Biochemist: The target is bacterioferritin comigratory protein: MPLKVGDKAPDFELLNEELKPVRLSNVLKEGRPVILLFFPGAFTSVCTKELCTFRDKMALLNKANAAVIGVSVDSPFALKAFKDANRLNFPLLSDFNRTVIGMYDVVQANLLGLPLYHLAKRAVYIIDSTGTIRYVWYSDNPLDEPPYDEVIKEAEKIAQK

The starting minibinder is: ESEVERAADRAQRRLERVFRDPDATAEDLMRALRRAIRRLRRLRRRADDPQERELAQSFLSTKEFQLRFVEAVARAGLGDNPEALRAVKLLLLI

Modelled complex:
Amino acid sequence: MPLKVGDKAPDFELLNEELKPVRLSNVLKEGRPVILLFFPGAFTSVCTKELCTFRDKMALLNKANAAVIGVSVDSPFALKAFKDANRLNFPLLSDFNRTVIGMYDVVQANLLGLPLYHLAKRAVYIIDSTGTIRYVWYSDNPLDEPPYDEVIKEAEKIAQK
Amino acid sequence: ESEVERAADRAQRRLERVFRDPDATAEDLMRALRRAIRRLRRLRRRADDPQERELAQSFLSTKEFQLRFVEAVARAGLGDNPEALRAVKLLLLI
């Protein structure tokens, strides 16, 4: 079961698609809430639609003063290719070692009945600048899309406070 | 939802029917992907809004990647392995 609204977001540090470390707490110190997107994998159909939707809504998110970060278990190299192919405009972080998906309790274990094939569930956390989780959406069905307009509206509310 | 998003959703549902068919071969997958690519290229050509064109291009890029991936699976002989093919079918959908 994923973390709940009101919980402290576990801090973490991951390599982004350019092999540079990114720490959540340092991003939050910039004063904006973070929309943290966990997704199953690069170059898959629903994930492409999801991340491109957030790309296309970036003007609204910048007005709302909210940042977006994507996380999957893909290597940084696969994430770079995915980001470039889709002209994504926010960082993608590699949880290759699967540590962060465990911390956030968004592990999709044994996907497709394949033992040891674990990746991220599709999930959205909105974390305010104090590190408190203010919004959670997730699905156990990897084909489900997040409610994009709801996520953006919640980010706007959180950023205004 | 834009017209490009609605048309892409229809193309995706058609592809899902092929991908969920346990009897679909790698050749069936490639054929379905080629069909989806042709539809997405047509949508991209018809889109007047630059943002809608970019969205169509992103969907197209993923389907082109998926087609090359399935072609590689077939060339490696893994299309004859039902478990491998089932995994490919489901992974491409998510």
């Amino acid at each position: 079961m994923p973390l709940k609204v009101g919980d402290k977001a576990p801090d973490f540090e991951l390599l982004n698609e350019e092999l540079k470390p990114v720490r959540l707490s340092n991003v939050l110190k910039e004063g904006r809430p973070v929309i943290l997107l966990f997704f199953p994998g690069a170059f898959t159909s629903v994930c492409t639609k999801e991340l491109c939707t957030f790309r296309d809504k970036m003007a609204l998110l910048n007005k709302a003063n909210a940042a977006v970060i994507g996380v999957s278990v893909d290597s940084p190299f696969a994430l770079k290719a995915f980001k470039d192919a889709n002209r994504l405009n926010f960082p993608l972080l590699s949880d290759f070692n699967r540590t962060v998906i465990g911390m956030y309790d968004v592990v999709q274990a044994n996907l497709l009945g394949l033992p040891l094939y674990h990746l991220a569930k599709r999930a959205v956390y909105i974390i305010d600048s104090t590190g408190t989780i203010r919004y959670v959406w997730y699905s156990d069905n990897p084909l489900d899309e997040p409610p994009y307009d709801e996520v953006i509206k919640e980010a706007e509310k959180i950023a205004q406070k | 939802e834009s017209e490009v998003e609605r048309a892409a959703d229809r193309a995706q549902r058609r592809l899902e029917r092929v991908f969920r068919d346990p009897d679909a071969t790698a050749e069936d997958l490639m054929r379905a992907l080629r069909r989806a690519i042709r539809r997405l290229r047509r949508l991209r050509r018809r889109a007047d809004d630059p943002q809608e064109r970019e969205l169509a291009q992103s969907f197209l890029s993923t389907k082109e990647f998926q087609l090359r991936f399935v072609e590689a699976v077939a060339r490696a002989g893994l299309g004859d392995n039902p478990e491998a093919l089932r995994a490919v079918k489901l992974l491409l959908l998510i």

Structural biologist: All structures and binding effects here are model predictions, and experiments might show something different.

Biochemist: What happens with p.Asp9Glu + p.Glu83Pro in the binder?

Structural biologist: Predicted binding stays about the same. The longer Glu9 keeps the negative charge and the salt bridge to target Lys49, while position 83 in helix 4 makes no lasting contact as either residue. The starting design remains the parent, the best design so far, on which each variant is built.

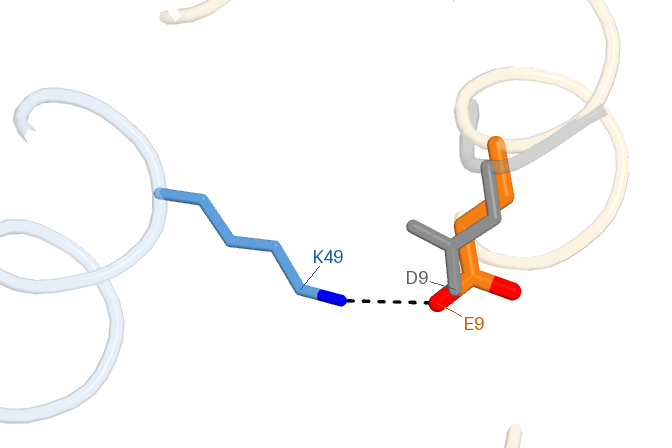
The change p.Asp9Glu beside target Lys49, with the old side chain gray, the new one orange and the target blue. In every panel, a dashed line is a polar contact in that particular model; only those that persist from model to model count as bonds in the text.

Biochemist: And p.Glu1Ala + p.Asp9Tyr + p.Ser58Asn?

Structural biologist: That combination is predicted to impair binding greatly. In the parent, Glu1 and Asp9 form salt bridges with target Lys49, and Ser58 in helix 3 hydrogen-bonds to target Arg55 and Asn86. The variant cannot be placed reliably on the target, so its contacts are unknown and no single change can be blamed.

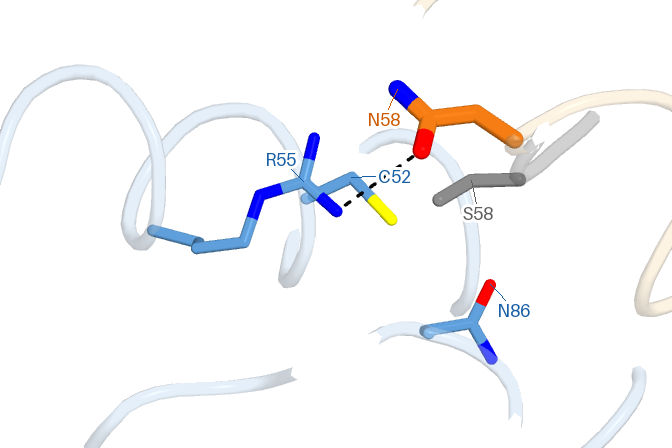
The change p.Ser58Asn with target Cys52, Arg55 and Asn86.

Biochemist: What does p.Gln51Asn do?

Structural biologist: It is predicted to leave binding essentially unchanged. Binder Gln51, in helix 3, rests against target Asp56 and hydrogen-bonds to its backbone. The shorter asparagine loses both interactions, which suggests that they contribute little.

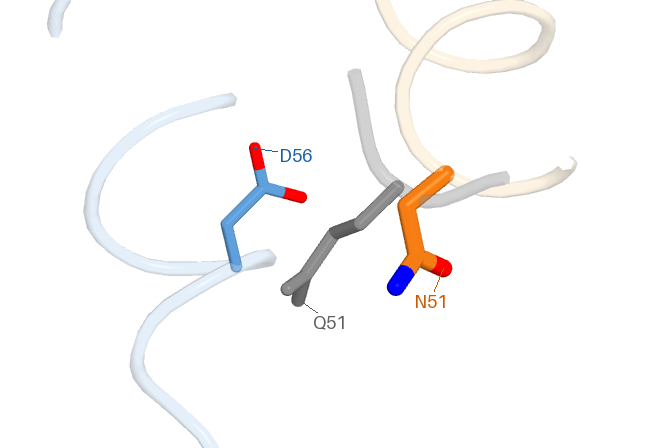
The change p.Gln51Asn with target Asp56.

Biochemist: How about p.Glu1Arg + p.Glu5Asn + p.Leu93Glu?

Structural biologist: Little difference in binding is predicted. Arg1 replaces a salt bridge to target Lys49 with a nearby like charge, and position 5 trades a faint contact with target Thr53 for one with Lys49. Glu93 keeps the hydrogen bond to target Val46, which runs between backbones and needs no particular side chain.

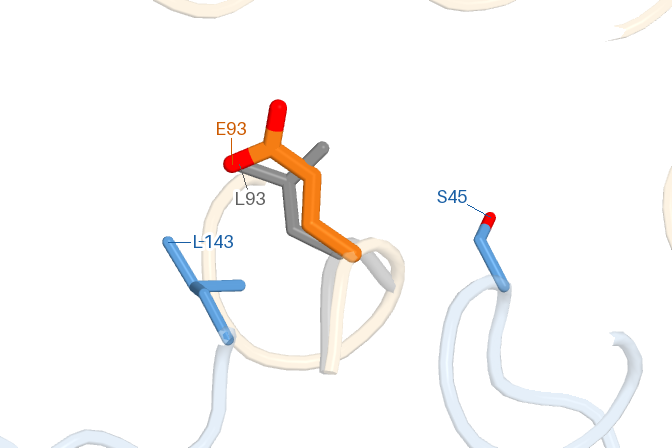
The change p.Leu93Glu with target Ser45 and Leu143.

Biochemist: What comes of p.Ser58Gly + p.Leu90Met + p.Leu93Pro?

Structural biologist: Together they are predicted to impair binding. Lacking a hydroxyl, Gly58 loses the hydrogen bonds to target Arg55 and Asn86. In helix 4, Met90 still lies against target Leu112, and Pro93 retains the backbone bond to target Val46. The loss at 58 is a plausible cause, though proline may also strain its helix.

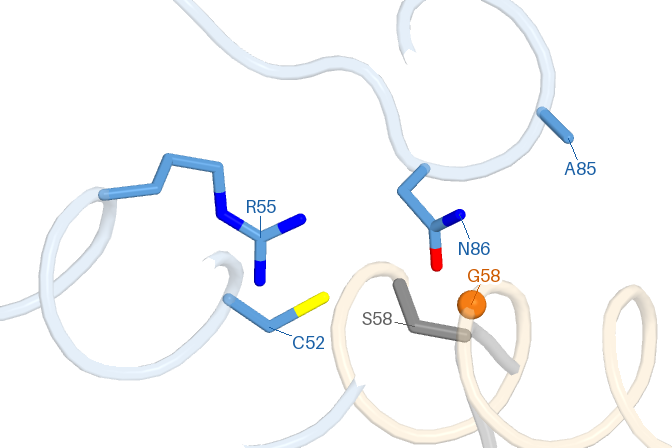
The change p.Ser58Gly with target Cys52, Arg55, Ala85 and Asn86.

Biochemist: And p.Gln51Tyr + p.Glu54Trp + p.Ser58Asn?

Structural biologist: These are predicted to impair binding severely, and no trustworthy arrangement of the complex emerges. The parent's Glu54 lies against target Arg55 and Arg87, forming a salt bridge with the latter. Tryptophan removes that charge, and all three changes add bulk to helix 3, so lost pairing and crowding could both contribute.

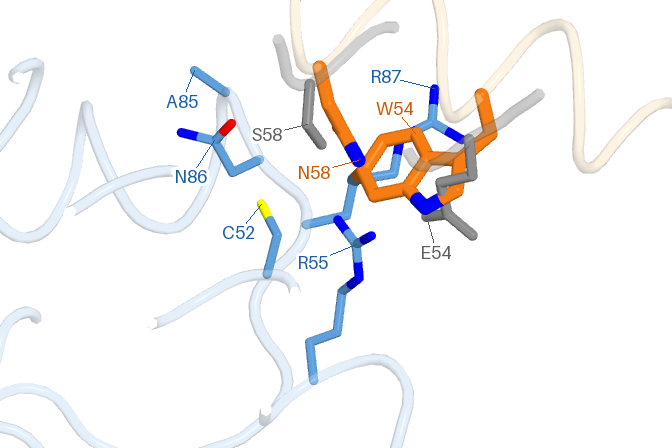
The changes p.Glu54Trp + p.Ser58Asn with target Cys52, Arg55, Ala85, Asn86 and Arg87.

Biochemist: What about p.Glu83Arg?

Structural biologist: This change is predicted to improve binding, and the variant becomes the parent. The contacts do not explain why. Neither residue at this helix 4 position engages the target steadily, and binder Leu93 even loses its backbone bond to target Val46.

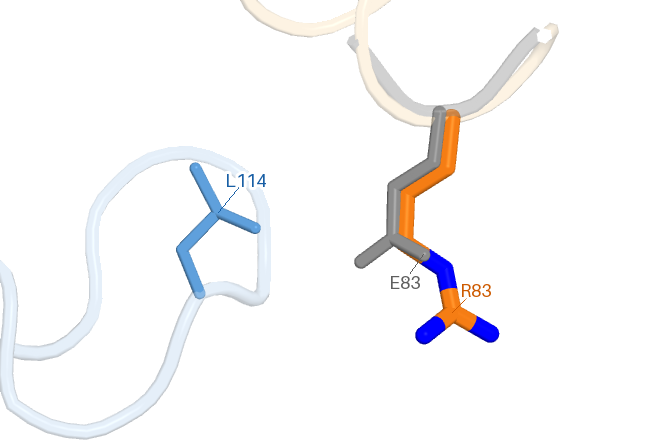
The change p.Glu83Arg with target Leu114.

Biochemist: How does p.Asp9Ser + p.Leu92Phe fare?

Structural biologist: The pair is predicted to impair binding. Ser9 gives up the salt bridge from helix 1 to target Lys49, while Phe92 preserves the backbone's bonds to target Ser45. Binder Ser61 and Arg86 gain hydrogen bonds to the backbones of target Ala85 and Leu112, but the lost charge or the bulkier ring may outweigh them.

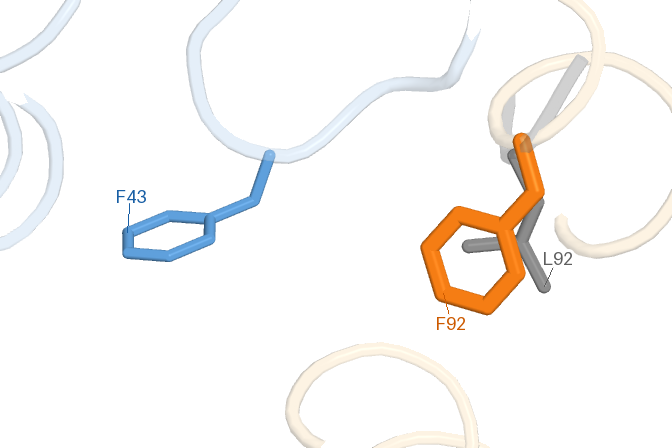
The change p.Leu92Phe with target Phe43.

Biochemist: And p.Ser58Gln + p.Ala87Leu + p.Leu91Phe?

Structural biologist: They are predicted to impair binding sharply. In the parent, Ser58 bonds to target Arg55 and Asn86, Ala87 grazes target Leu112 and Leu114, and Leu91 leans on target Tyr117. Each replacement is larger, so crowding is possible, but the variant's placement is too uncertain to tell.

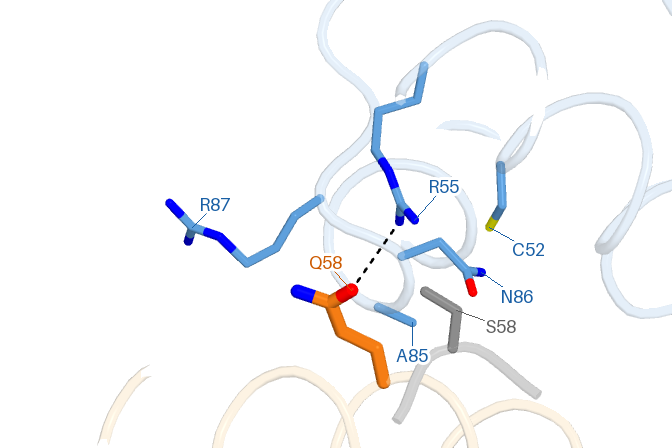
The change p.Ser58Gln with target Cys52, Arg55, Ala85, Asn86 and Arg87.

Biochemist: What follows from p.Leu91Tyr + p.Ile94Leu?

Structural biologist: Binding is predicted to improve, and both changes pass into the parent. Position 91 in helix 4 switches from target Tyr117 to Thr44 and Leu119. The terminal Leu94 does what isoleucine does, nestling against target Pro40, Thr44 and Pro142 while its backbone bonds to target Thr44, Val46, Cys47 and Arg122. The broad tyrosine ring may fit better, though neither change is tested alone.

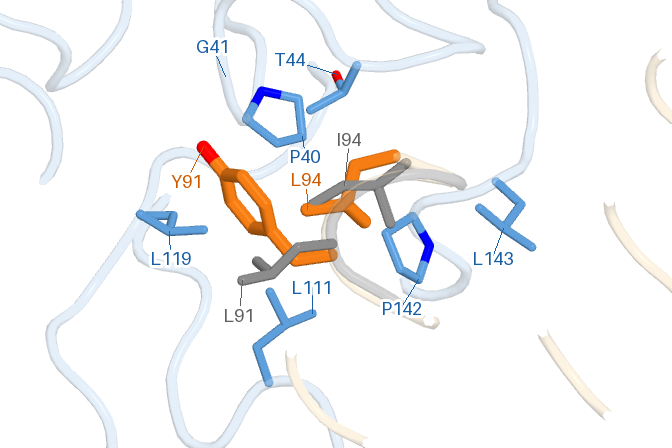
The changes p.Leu91Tyr + p.Ile94Leu with target residues including Pro40, Thr44, Leu119 and Pro142.

Biochemist: What does p.Phe59Met do?

Structural biologist: On its own, it is predicted to impair binding greatly. Phe59 in helix 3 presses against target Thr48 and Lys49, whereas the flexible methionine finds no stable contact here. Packing also disappears between binder Gln51 and target Asp56, and between binder Tyr91 and target Leu119. The rigid ring may help seat the helix in this parent.

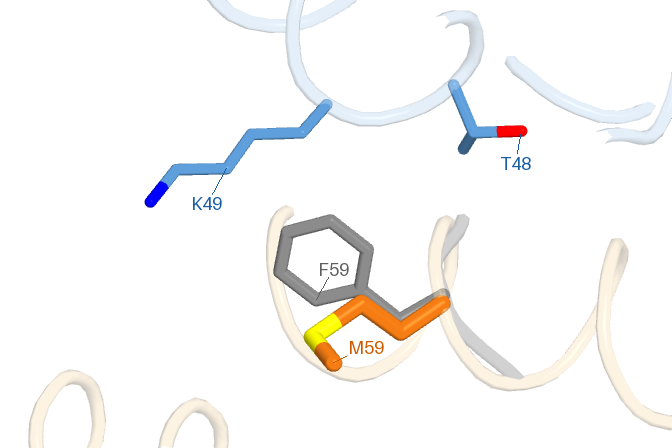
The change p.Phe59Met with target Thr48 and Lys49.

Biochemist: And p.Glu16Arg + p.Phe59Met + p.Leu92Val?

Structural biologist: Predicted binding is about level with the parent, which is retained. This time Met59 reaches target Lys49, Arg16 brushes target Leu143, and Val92 keeps the bonds to target Ser45. Binder Phe19 and Arg86 gain packing against target Leu112, as does binder Leu90 against Leu111, although binder Gln12 and Tyr91 lose their links to target Ser45 and Leu119. The accompanying changes apparently offset the methionine, so its cost depends on context.

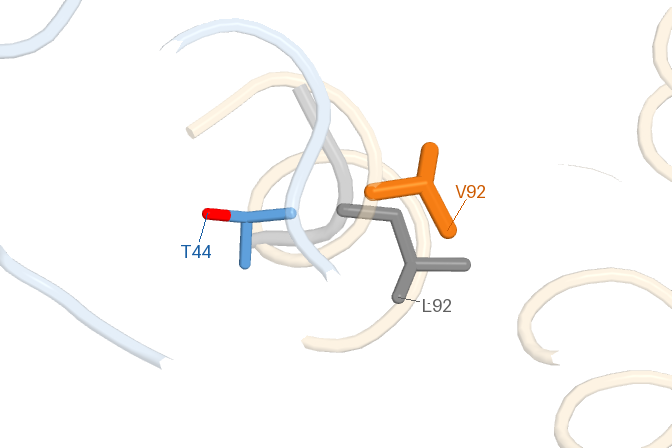
The change p.Leu92Val with target Thr44.

Biochemist: How about p.Thr62Tyr?

Structural biologist: It is predicted to impair binding drastically, leaving no dependable model of the complex. Thr62 in helix 3 fits against target Phe43 and Thr48 and hydrogen-bonds to the latter. A tyrosine ring is probably too large for that space.

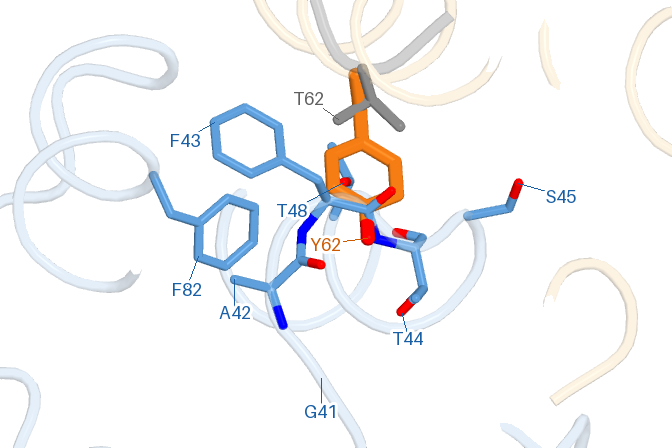
The change p.Thr62Tyr laid onto the parent's pose, with target residues including Phe43, Thr44, Thr48 and Phe82.

Biochemist: And p.Phe65Tyr?

Structural biologist: No appreciable change in binding is expected. Either ring at this helix 3 position lies against target Phe43, so the added hydroxyl seems tolerated without offering anything. The parent keeps phenylalanine.

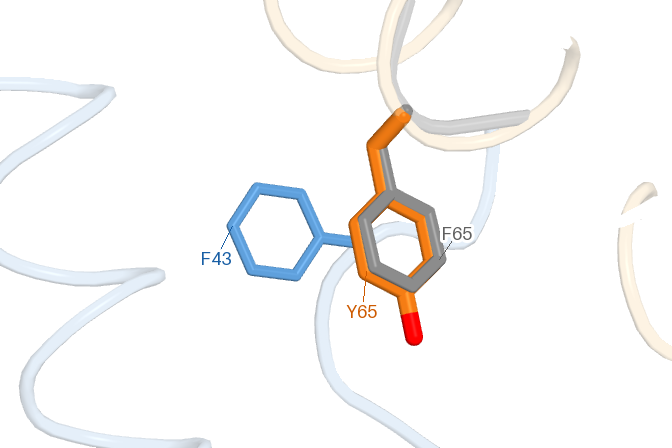
The change p.Phe65Tyr with target Phe43.

Biochemist: What happens with p.Glu1Leu + p.Tyr91Pro?

Structural biologist: This variant is predicted to impair binding greatly. Position 1 loses only a glancing contact with target Lys49. Pro91 meets target Leu112 instead of Thr44 and Leu119, while binder Leu93 regains its backbone bond to target Val46. Proline is the likelier cause, since it removes the ring and can distort a helix, but that is an inference.

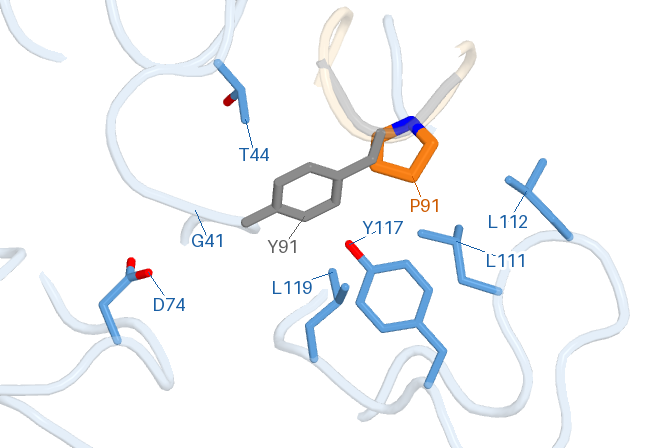
The change p.Tyr91Pro with target residues including Thr44, Leu112, Tyr117 and Leu119.

Biochemist: What about p.Ser58Thr?

Structural biologist: That one extra methyl group is predicted to impair binding severely. Serine's hydrogen bonds to target Arg55 and Asn86 give way to faint contacts, and binder Gln51, Glu54 and Phe59 lose packing against target Asp56, Arg55 and Lys49, respectively. Threonine still has a hydroxyl, so its branched shape probably disturbs how helix 3 sits.

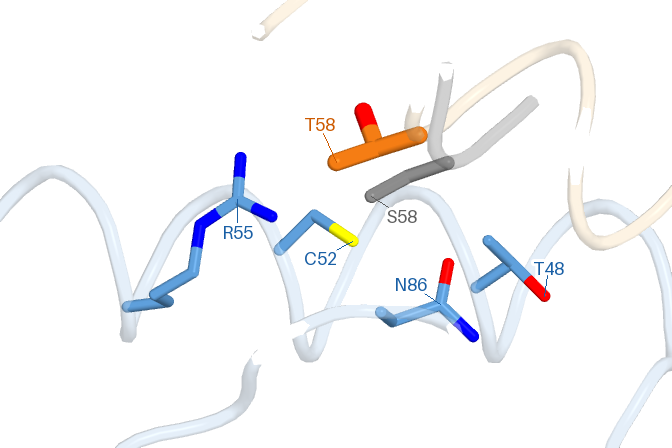
The change p.Ser58Thr with target Thr48, Cys52, Arg55 and Asn86.

Biochemist: And p.Glu5Gln + p.Leu55Met + p.Leu92Val?

Structural biologist: This set is predicted to improve binding and is carried forward. In helix 3, Met55 settles against target Cys52, which leucine only skims. Gln5 drops a faint contact with target Lys49, and Val92 maintains the bonds to target Ser45. Binder Glu16, Thr62 and Leu90 gain packing against target Leu143, Thr44 and Leu111, respectively. Meanwhile, binder Gln12 loses its bond to target Ser45, and binder Ser58 and Tyr91 lose packing against target Asn86 and Leu119. A better overall fit may explain the gain, but no change earns individual credit.

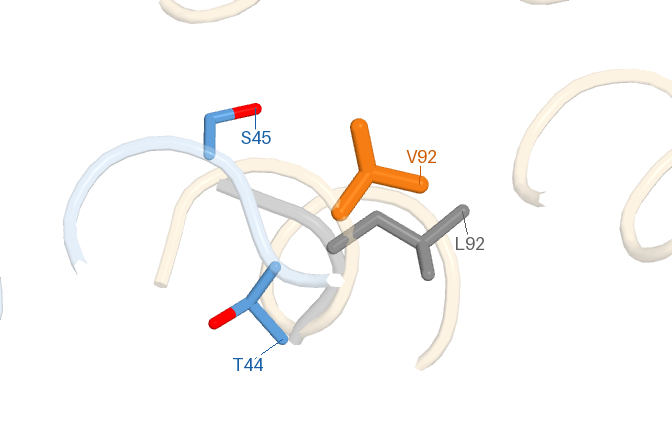
The change p.Leu92Val with target Thr44 and Ser45.

Biochemist: Which design is best overall?

Structural biologist: The one carrying p.Glu5Gln + p.Leu55Met + p.Glu83Arg + p.Leu91Tyr + p.Leu92Val + p.Ile94Leu. It is predicted to bind far better than the start, and its interface is modelled with confidence.

Its sequence is: ESEVQRAADRAQRRLERVFRDPDATAEDLMRALRRAIRRLRRLRRRADDPQEREMAQSFLSTKEFQLRFVEAVARAGLGDNPRALRAVKLYVLL

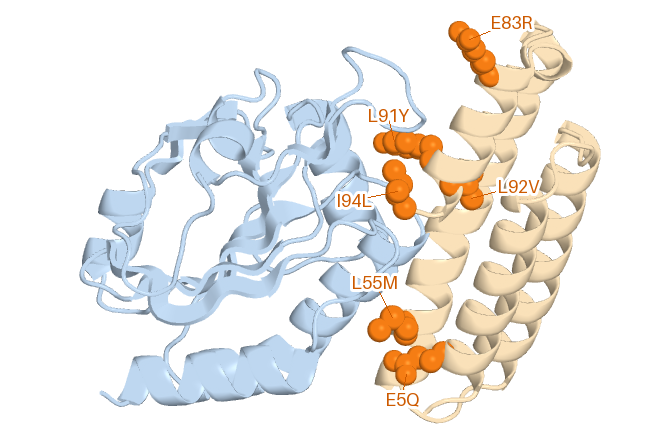
The whole final complex, with the target pale blue, the binder pale orange and side chains that differ from the start as orange spheres.

Biochemist: So what does this target want from a binder?

Structural biologist: The predictions favor a closely fitting helix 3 with small hydroxyl residues: Ser58 for target Arg55 and Asn86, and Thr62 for target Thr48. Around them, binder Met55 meets target Cys52, Phe59 covers target Thr48 and Lys49, and phenylalanine or tyrosine at 65 meets target Phe43. Binder Lys63 and Gln66 hydrogen-bond to target Ser45, though neither is varied. Acidic side chains complement the target's positive charges, with aspartate or glutamate at binder position 9 for Lys49, and glutamate at 54 for Arg55 and Arg87.

At the binder's C-terminus, the backbone of residues 92 to 94 bonds to the target's Thr44 to Cys47 stretch and Arg122. The favored combination there is largely hydrophobic, with Leu90, Tyr91, Val92 and Leu94. Binder Arg83 is also preferred to glutamate, for no evident structural reason.

The predictions argue against replacing binder Ser58, even with threonine, putting a large ring at 62, or exchanging Phe59 for methionine alone. Proline at 91 or 93 and loss of the acid at 9 also look unfavorable, although that evidence comes only from combined changes.